# Designing an antibody against a Xenorhabdus phage integrase SAM-like domain-containing protein

Target sequence: MLRRAEKISWDELLEEYFRSHMLRPTTKRSYDEVKRGFVNFMGETMLPEEVTHRDVLRWRCYLLGQKKQSVHSWNNKVVHLWAIFNFGIEKRLLPNSQNPFNGVTGKK

Starting Fv, with heavy (HC) and light (LC) chains each numbered sequentially: VH: EVQLVESGGGLVQPGGSLRLSCAASGFTSSTNYFHWVRQAPGKGLEWVAVVIADEGDPNYADSVKGRFTISADTSKNTAYLQMNSLRAEDTAVYYCSRFESTRKKRRRYWGQGTLVTVSS VL: DIQMTQSPSSLSASVGDRVTITCRASQDEYSGFAWYQQKPGKAPKLLIYSADVLASGVPSRFSGSRSGTDFTLTISSLQPEDFATYYCQQHNRAANLYTFGQGTKVEIK

A model of the two together, with the target as the first chain:
């Protein structure tokens, strides 16, 4: 009772997203992998509602600058996380007023 | 079900080396973090090091930087702490730790601790 | 180079008392925050993470709160099993560094 009512976890948010969308197993795996990469960067106890636009920009700098990932790879990660956050905000699972992944994609 | 087991502690002289191991089992984890935390006799907790097992991005407390190396082997689900140039102030019980955040569990797991004594 | 100032260092209380422990962090941005309980001879136990989220299996009499860089653990009605040492921990997410406070020993009055 106490924990489930207050703040949604990543696993809970993804579960709700997957329940609302008809996704292939390979697509679900892609969402899980992208989420894991972001949580690894931010810290193992990070909650979805704690994510800020500044956090997202810091992750972009890390992936493109230090890890030398392509803009295509970055944009693909953004597509996944943007969709999850848009869903969470629309369903009032997240208290955010704006999607932290807005406007962060790059040109190839 | 979920377990962490430390090993490798013991008595060592100043300037010596030890390698600690932390064997993990039963985690369904969405994260791959391993931590080492130590506690000197009668003292508080001190964070020592972290590694993300499949990424190899370690970080260390200033007190051990350059002397200790944390690593992980995902095939064995085991983390290691290589401790070199040991000093008397490194005497402590060393714990390994992992956080699990699944739908059903939001909990941090710890090993039983392994004692390292640095003394002549 | 993160510092945590935990207060008090010790306190005496009776069963049923409301207990409050405070930590001040040297910086506030990108920080995670946790509270731990430790009994003698045992590994620490996570009580609170993300400043105010209860870990699994932790009784509801424990709560956490944040005001700026000040973090508070409250035990609403102290129980016999709550006599222990409590530690706060900050996670500087930008630097990926973790720091414990000095600890607060809660003793029976």
């Amino acid at each position: 009772m106490l924990r489930r009512a207050e703040k949604i976890s990543w696993d809970e948010l993804l579960e709700e997203y997957f329940r609302s969308h008809m996704l292939r197993p390979t697509t679900k795996r892609s969402y899980d992998e992208v989420k894991r990469g972001f949580v690894n960067f931010m810290g193992e106890t990070m909650l979805p509602e704690e994510v800020t636009h500044r956090d997202v920009l810091r992750w972009r700098c890390y992936l493109l600058g230090q890890k030398k990932q392509s803009v295509h790879s970055w944009n693909n990660k953004v597509v996944h996380l943007w969709a999850i956050f848009n869903f969470g905000i629309e369903k009032r699972l997240l208290p955010n007023s704006q999607n932290p992944f807005n406007g962060v994609t790059g040109k190839k | 079900e979920v377990q962490l087991v430390e090993s490798g502690g013991g008595l060592v002289q100043p300037g010596g080396s030890l390698r600690l191991s932390c064997a993990a089992s039963g985690f369904t984890s969405s994260t791959n973090y391993f931590h080492w935390v130590r506690q000197a006799p009668g003292k508080g907790l001190e964070w020592v090091a972290v590694v993300i097992a499949d990424e190899g991005d370690p970080n260390y407390a200033d007190s051990v930087k350059g002397r200790f190396t944390i690593s992980a082997d995902t095939s064995k689900n085991t983390a290691y702490l290589q401790m070199n140039s040991l000093r008397a102030e490194d005497t402590a019980v060393y714990y390994c730790s992992r956080f699990e955040s699944t739908r059903k569990k939001r909990r941090r797991y710890w090993g039983q601790g392994t004692l390292v004594t640095v003394s002549s | 180079d993160i510092q945590m100032t935990q207060s008090p260092s010790s306190l005496s209380a009776s069963v049923g008392d409301r207990v409050t422990i405070t930590c001040r962090a040297s910086q506030d941005e990108y920080s995670g925050f946790a509270w731990y309980q430790q009994k003698p001879g045992k590994a620490p136990k996570l009580l609170i993470y993300s400043a105010d989220v209860l870990a699994s299996g932790v009784p509801s009499r424990f709560s956490g709160s944040r005001s700026g860089t000040d973090f508070t653990l409250t035990i609403s009605s102290l129980q016999p099993e709550d006599f222990a040492t409590y530690y706060c921990q900050q996670h500087n997410r930008a630097a990926n560094l973790y720091t414990f406070g000095q600890g607060t020993k809660v003793e029976i009055k």

All structures and binding effects here are computed; none is measured.

## The Asn40 helix and the loop beyond

Is a design with HC Ser30Asp, HC Ile52Met and LC His91Thr better, worse or tied with the starting reference? HC Ile52 packs against target Asn40, while the other two only graze the target. The prediction is far worse. HC Met52 loses that packing, HC Asp30 sits near the like-charged target Asp11, and the HC Glu55 hydrogen bond to target Asn40 disappears. Any of these could contribute.

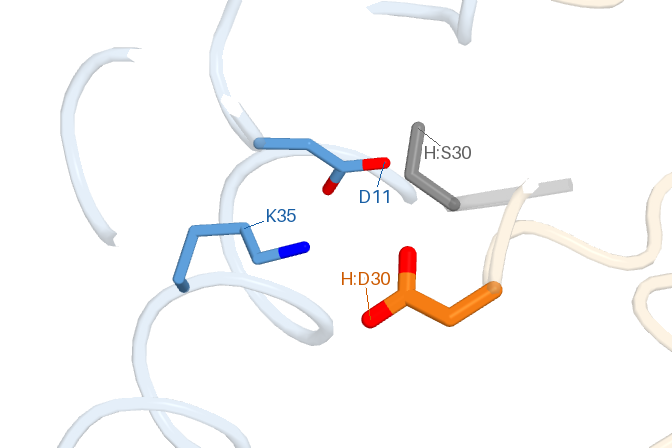
HC Ser30Asp near target Asp11 and Lys35, with the old side chain overlaid in gray, the new in orange and the target in blue. Each close-up shows one of several predicted models, with close polar atoms joined by dashes; a bond that most other predictions lack is treated as absent in the text.

Do HC Thr31Gly, LC Tyr49Pro and LC Ala55Pro favour or disfavour binding? Only LC Tyr49, a framework residue, has a firm contact, against target Thr45. They are predicted to do neither. The proline keeps that packing, and in a shifted pose new polar contacts may offset lost HC CDR3 salt bridges.

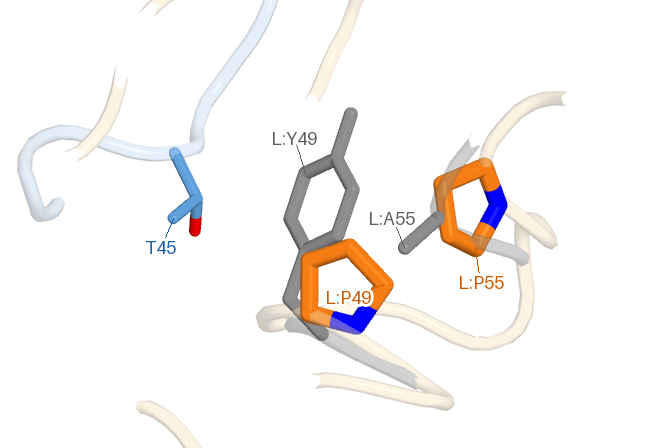
LC Tyr49Pro and LC Ala55Pro, with target Thr45.

True or false: HC Ser30Leu, HC Glu55Asp and LC Arg93Leu would boost affinity? HC Glu55 hydrogen-bonds to target Asn40; LC Arg93 lies against target Met46 and pairs with Glu50. False; predicted affinity falls. The binder moves, and the shorter HC Asp55 loses contact. Both leucines find packing, but LC Leu93 cannot form a salt bridge, a plausible cost.

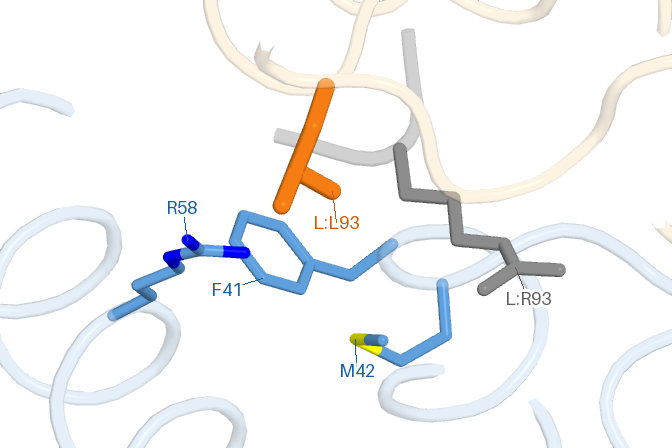
LC Arg93Leu with target Phe41, Met42 and Arg58.

## LC CDR2 and target Thr45

What impact do HC Thr31Leu, LC Ser50Gln and LC Asp52Met have? LC Ser50 hydrogen-bonds to the target's Thr45 backbone and Glu50, and LC Asp52 pairs with target Lys7. Computed binding strength decreases. The pose shifts, LC Gln50 bonds to Thr45 but not Glu50, and LC Met52 loses contact. New packing of HC Leu31 on target Val39 apparently cannot compensate.

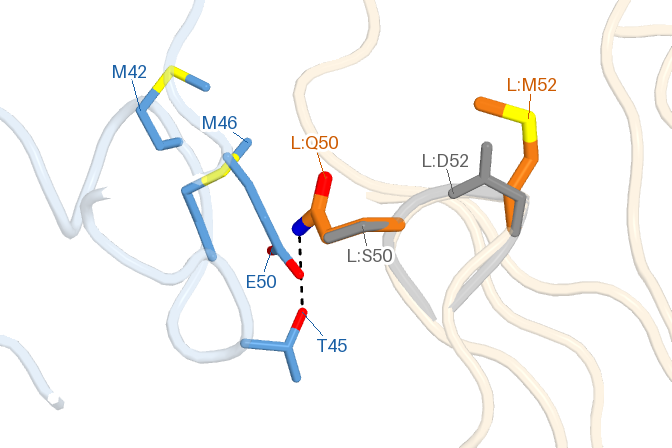
LC Ser50Gln and LC Asp52Met with target Met42, Thr45, Met46 and Glu50.

Would you say the binder attaches better after LC Ser50Asp and LC Ser56Gly? The first serine links target Thr45 and Glu50; the second has no stable contact. No, it is predicted to attach less well. LC Asp50 still bonds to Thr45 but puts negative charge beside Glu50, and the binder shifts. A small, neutral hydroxyl probably suits this spot best.

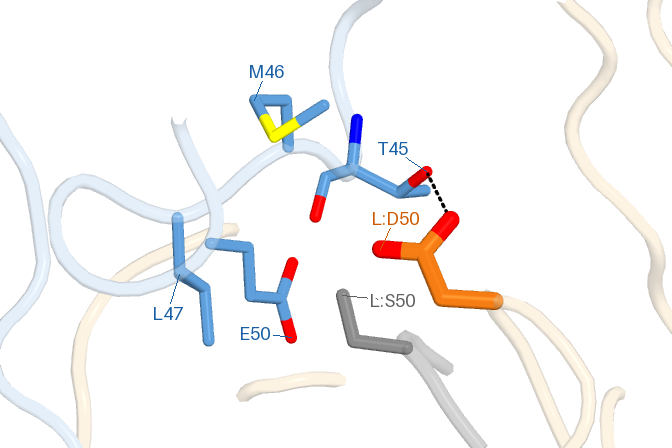
LC Ser50Asp with target Thr45, Met46, Leu47 and Glu50.

## Around target Arg54 and Arg36

How would you tag HC Thr102Ser with LC Tyr30Leu: better, worse or tie? The threonine brushes target Asp11, and the tyrosine packs and hydrogen-bonds with target Arg54. The prediction is a tie. The leucine loses contact, while LC Arg93 switches from target Glu50 to Asp55. The tyrosine seems dispensable.

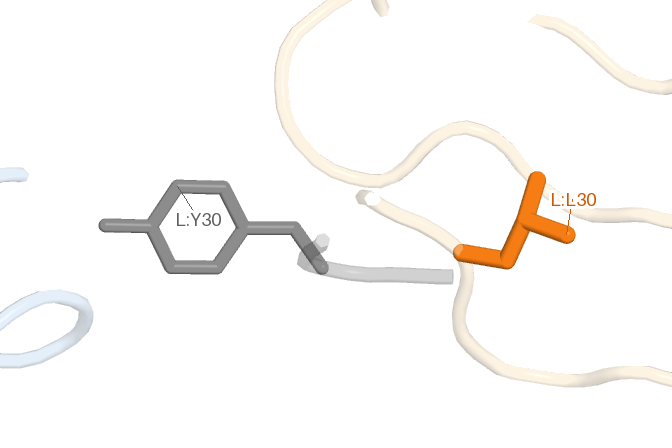
LC Tyr30Leu, with no target residue near enough to draw.

Is binding favoured by HC Asn32Tyr, HC Asp57Thr and LC Arg93Lys? The first two skim the target, while LC Arg93 engages target Met46 and Glu50. It is predicted to be disfavoured. HC Tyr32 gains packing on target Arg36, but LC Lys93 makes only glancing contacts. Positive charge alone may not replace arginine's reach and flat guanidinium group.

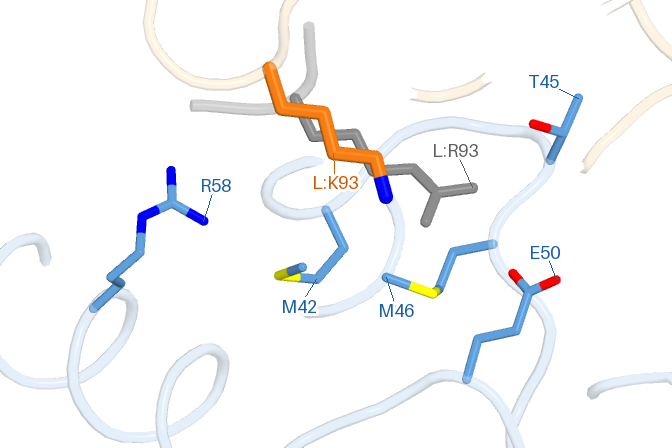
LC Arg93Lys with target Met42, Thr45, Met46, Glu50 and Arg58.

Is it true that HC Ser30Asp with LC Glu29Ile raises affinity? The serine grazes target Asp11, Lys35 and Arg36; the glutamate has no lasting contact. False; modelled affinity stays level. This time HC Asp30 rests against Arg36, suggesting that it does not by itself explain the first design's large drop.

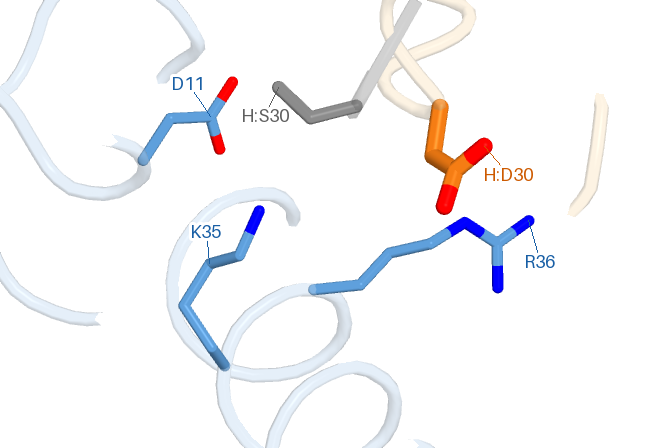
HC Ser30Asp with target Asp11, Lys35 and Arg36.

How do HC Tyr33Ser, HC Glu55Asp and LC Leu54Trp affect binding strength? HC Tyr33 bonds to the target's Asn40 backbone and covers Gly43 and Glu44, HC Glu55 also holds Asn40, and LC Leu54 makes no firm contact. Predicted strength is essentially unaffected. Both HC positions lose their hold, but LC Trp54 packs against target Arg4, which may compensate.

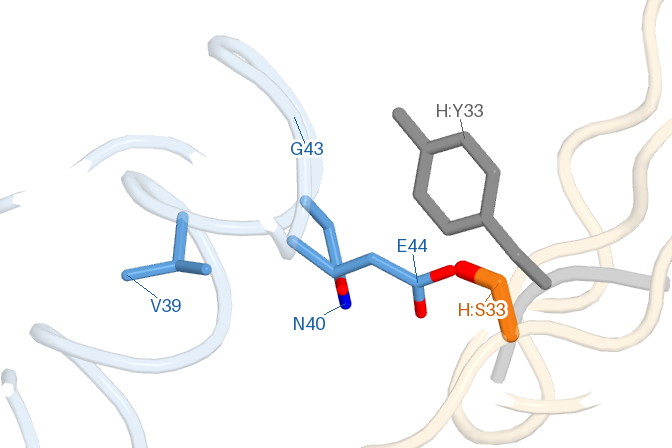
HC Tyr33Ser with target Val39, Asn40, Gly43 and Glu44.

## The Glu44 loop and its flanks

Does the binder attach better with HC Ser30Thr, HC Asp54Glu and HC Arg108Lys? HC Asp54 pairs with target Arg36, and HC Arg108 with target Glu44. No, it is expected to attach far less well. HC Lys108 keeps its salt bridge, but HC Glu54 merely packs on Arg36. The pose shifts, breaking bonds to target Asn40 and Glu50. Conserving charge apparently does not conserve geometry.

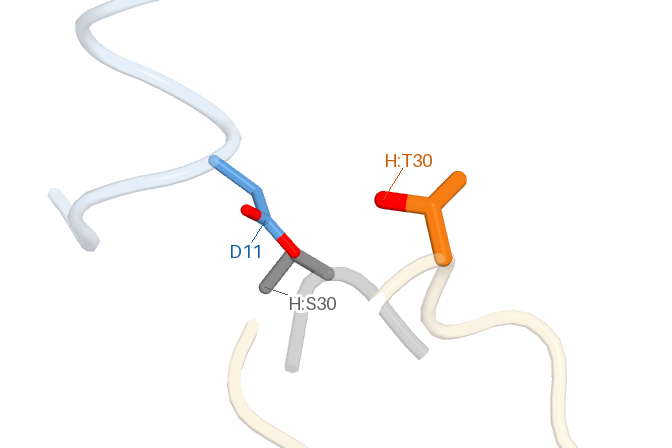
HC Ser30Thr beside target Asp11.

Are HC Ile52Val, LC Glu29Asp and LC Tyr49Leu together better, worse or a tie? HC Ile52 rests on target Asn40, and LC Tyr49 on target Thr45. They are predicted to be worse. Both smaller side chains keep their packing, but the binder resettles and loses links to target Glu15, Arg36 and Asn40, perhaps outweighing new HC CDR1 hydrogen bonds.

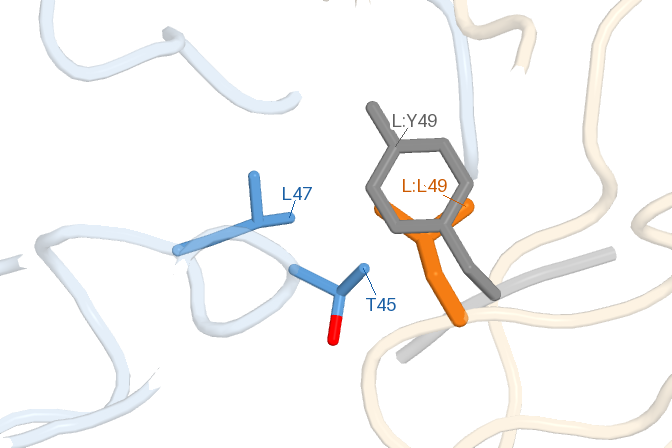
LC Tyr49Leu with target Thr45 and Leu47.

Would LC Ala55Pro, LC Ser56Asn and LC His91Tyr favour binding? Only the histidine reaches the target, lightly, at Met42 and Gly43. They disfavour it in the prediction. LC Tyr91 bonds to target Thr45, yet the pose moves and salt bridges to target Glu15 and Arg36 break. The larger ring may be hard to accommodate.

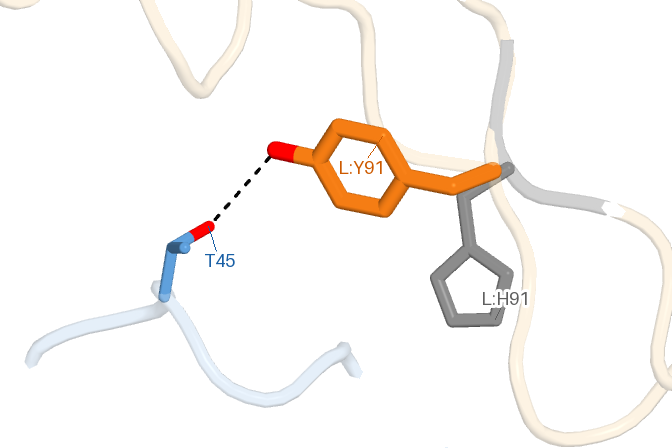
LC His91Tyr beside target Thr45.

True or false: HC Tyr33Phe, LC Ala94Glu and LC Ala95Ser would lift affinity? HC Tyr33 bonds to the target's Asn40 backbone, LC Ala94 brushes target Arg58, and LC Ala95 has no stable contact. True; predicted affinity rises, and this design becomes the reference. HC Phe33 gives up the hydrogen bond but packs across target Asn40, Gly43 and Glu44. LC Glu94 pairs with target Arg54 and leans on Arg58. An acid suits that basic patch, though the three replacements share the credit.

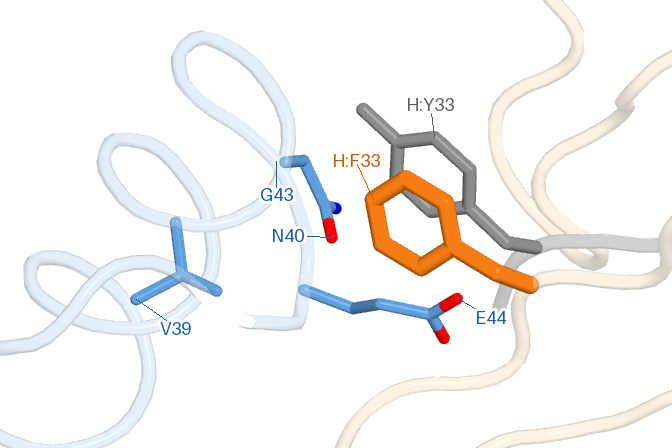
HC Tyr33Phe with target Val39, Asn40, Gly43 and Glu44.

## The CDR3 loops and the charged helices

What do HC Asn32Arg, HC Ile52Phe and HC Arg103Ser do to binding strength? HC Ile52 touches target Asn40. HC Arg103 now packs on target Glu12 and pairs with Glu15 and Glu16, but lies near the like-charged Arg19. Computed strength is about unchanged. HC Phe52 keeps the packing, and HC Ser103 hydrogen-bonds to Glu15. Relief from repulsion may balance the lost salt bridges.

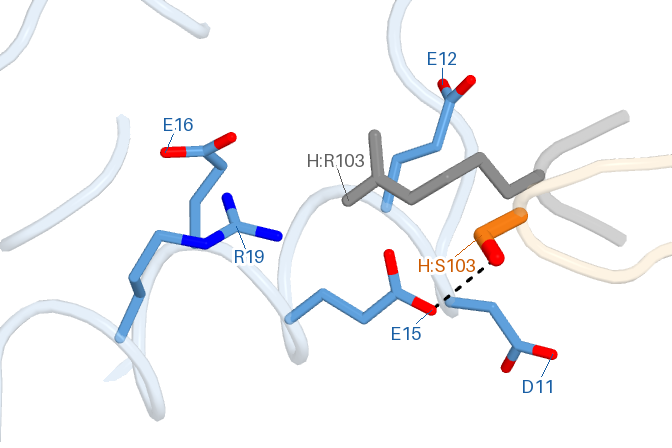
HC Arg103Ser with target Asp11, Glu12, Glu15, Glu16 and Arg19.

Could you say whether HC Arg103Val and LC Tyr30Arg help the binder attach? HC Arg103 faces that same mix of charges, and LC Tyr30 has no steady contact in this reference. Yes, it is predicted to attach better, and both replacements carry forward. HC Val103 packs against target Asp11, Glu12 and Glu15, while LC Arg30 just grazes target Thr52. Compact packing without repulsion is a likely reason, although neither replacement is tested alone.

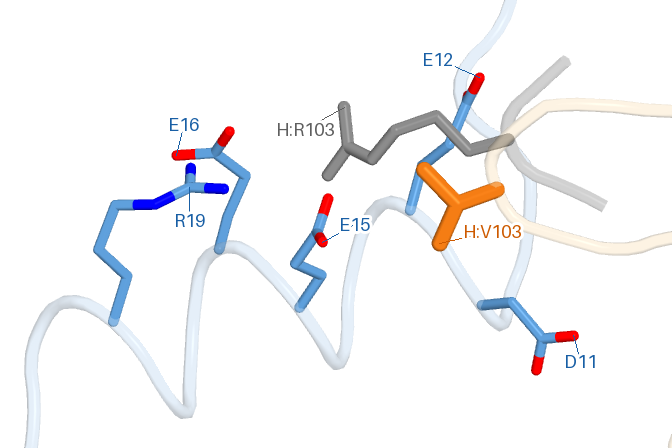
HC Arg103Val with target Asp11, Glu12, Glu15, Glu16 and Arg19.

Which tag fits HC Asp57Tyr with LC Arg93Glu: better, worse or tie? HC Asp57 now bonds to target Tyr62 and Lys67. LC Arg93 lies against target Met42 and Met46 and pairs with Asp55, close to Arg58. The prediction is far worse. HC Tyr57 loses both bonds, and LC Glu93 gains a salt bridge to Arg58 but faces Asp55 and leaves Met46. Both changes plausibly hurt.

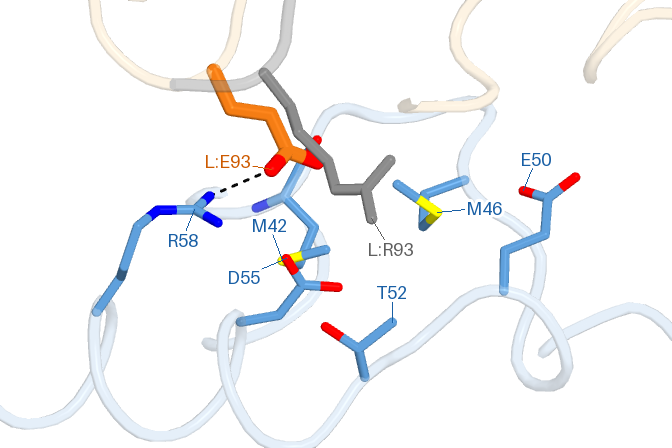
LC Arg93Glu with target Met42, Met46, Glu50, Thr52, Asp55 and Arg58.

## What the target wants

The best design carries HC Tyr33Phe, HC Arg103Val, LC Tyr30Arg, LC Ala94Glu and LC Ala95Ser. Its modelled interface is confident, and it is predicted to bind far better than the start.

Final sequence: VH: EVQLVESGGGLVQPGGSLRLSCAASGFTSSTNFFHWVRQAPGKGLEWVAVVIADEGDPNYADSVKGRFTISADTSKNTAYLQMNSLRAEDTAVYYCSRFESTVKKRRRYWGQGTLVTVSS VL: DIQMTQSPSSLSASVGDRVTITCRASQDERSGFAWYQQKPGKAPKLLIYSADVLASGVPSRFSGSRSGTDFTLTISSLQPEDFATYYCQQHNRESNLYTFGQGTKVEIK

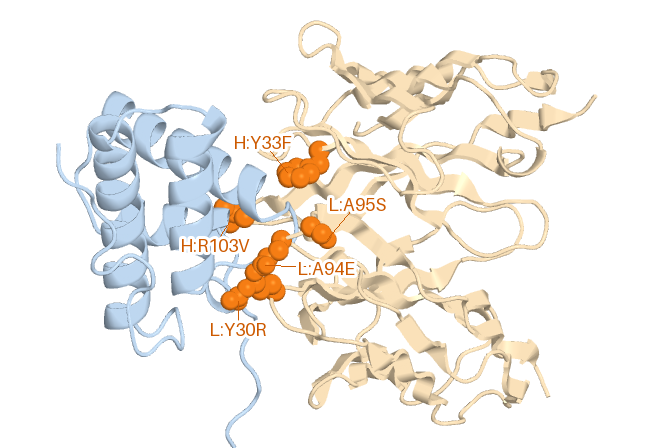
The final complex, target in pale blue and binder in pale orange, with changed side chains as orange spheres.

The predictions favour hydrophobic packing over target Asn40 to Thr45, from HC Phe33, HC Ile52, HC Phe99 and LC Tyr49. Polar partners complete that centre: HC His35 and HC Arg108 for target Glu44, and the small LC Ser50 for target Thr45 and Glu50.

Around it, they favour matched charges: LC Asp52 for target Arg4 and Lys7, LC Glu94 for target Arg54 and Arg58, HC Asp57 for target Lys67, and HC Arg106 for target Glu12. LC 93 appears to need arginine, since every design replacing it fares worse, while the mixed charges facing HC 103 suit a compact valine.

The predictions argue against an acid or a longer side chain at LC 50, and against assuming that similar residues are interchangeable, because even conservative replacements can accompany a shift of the whole binder.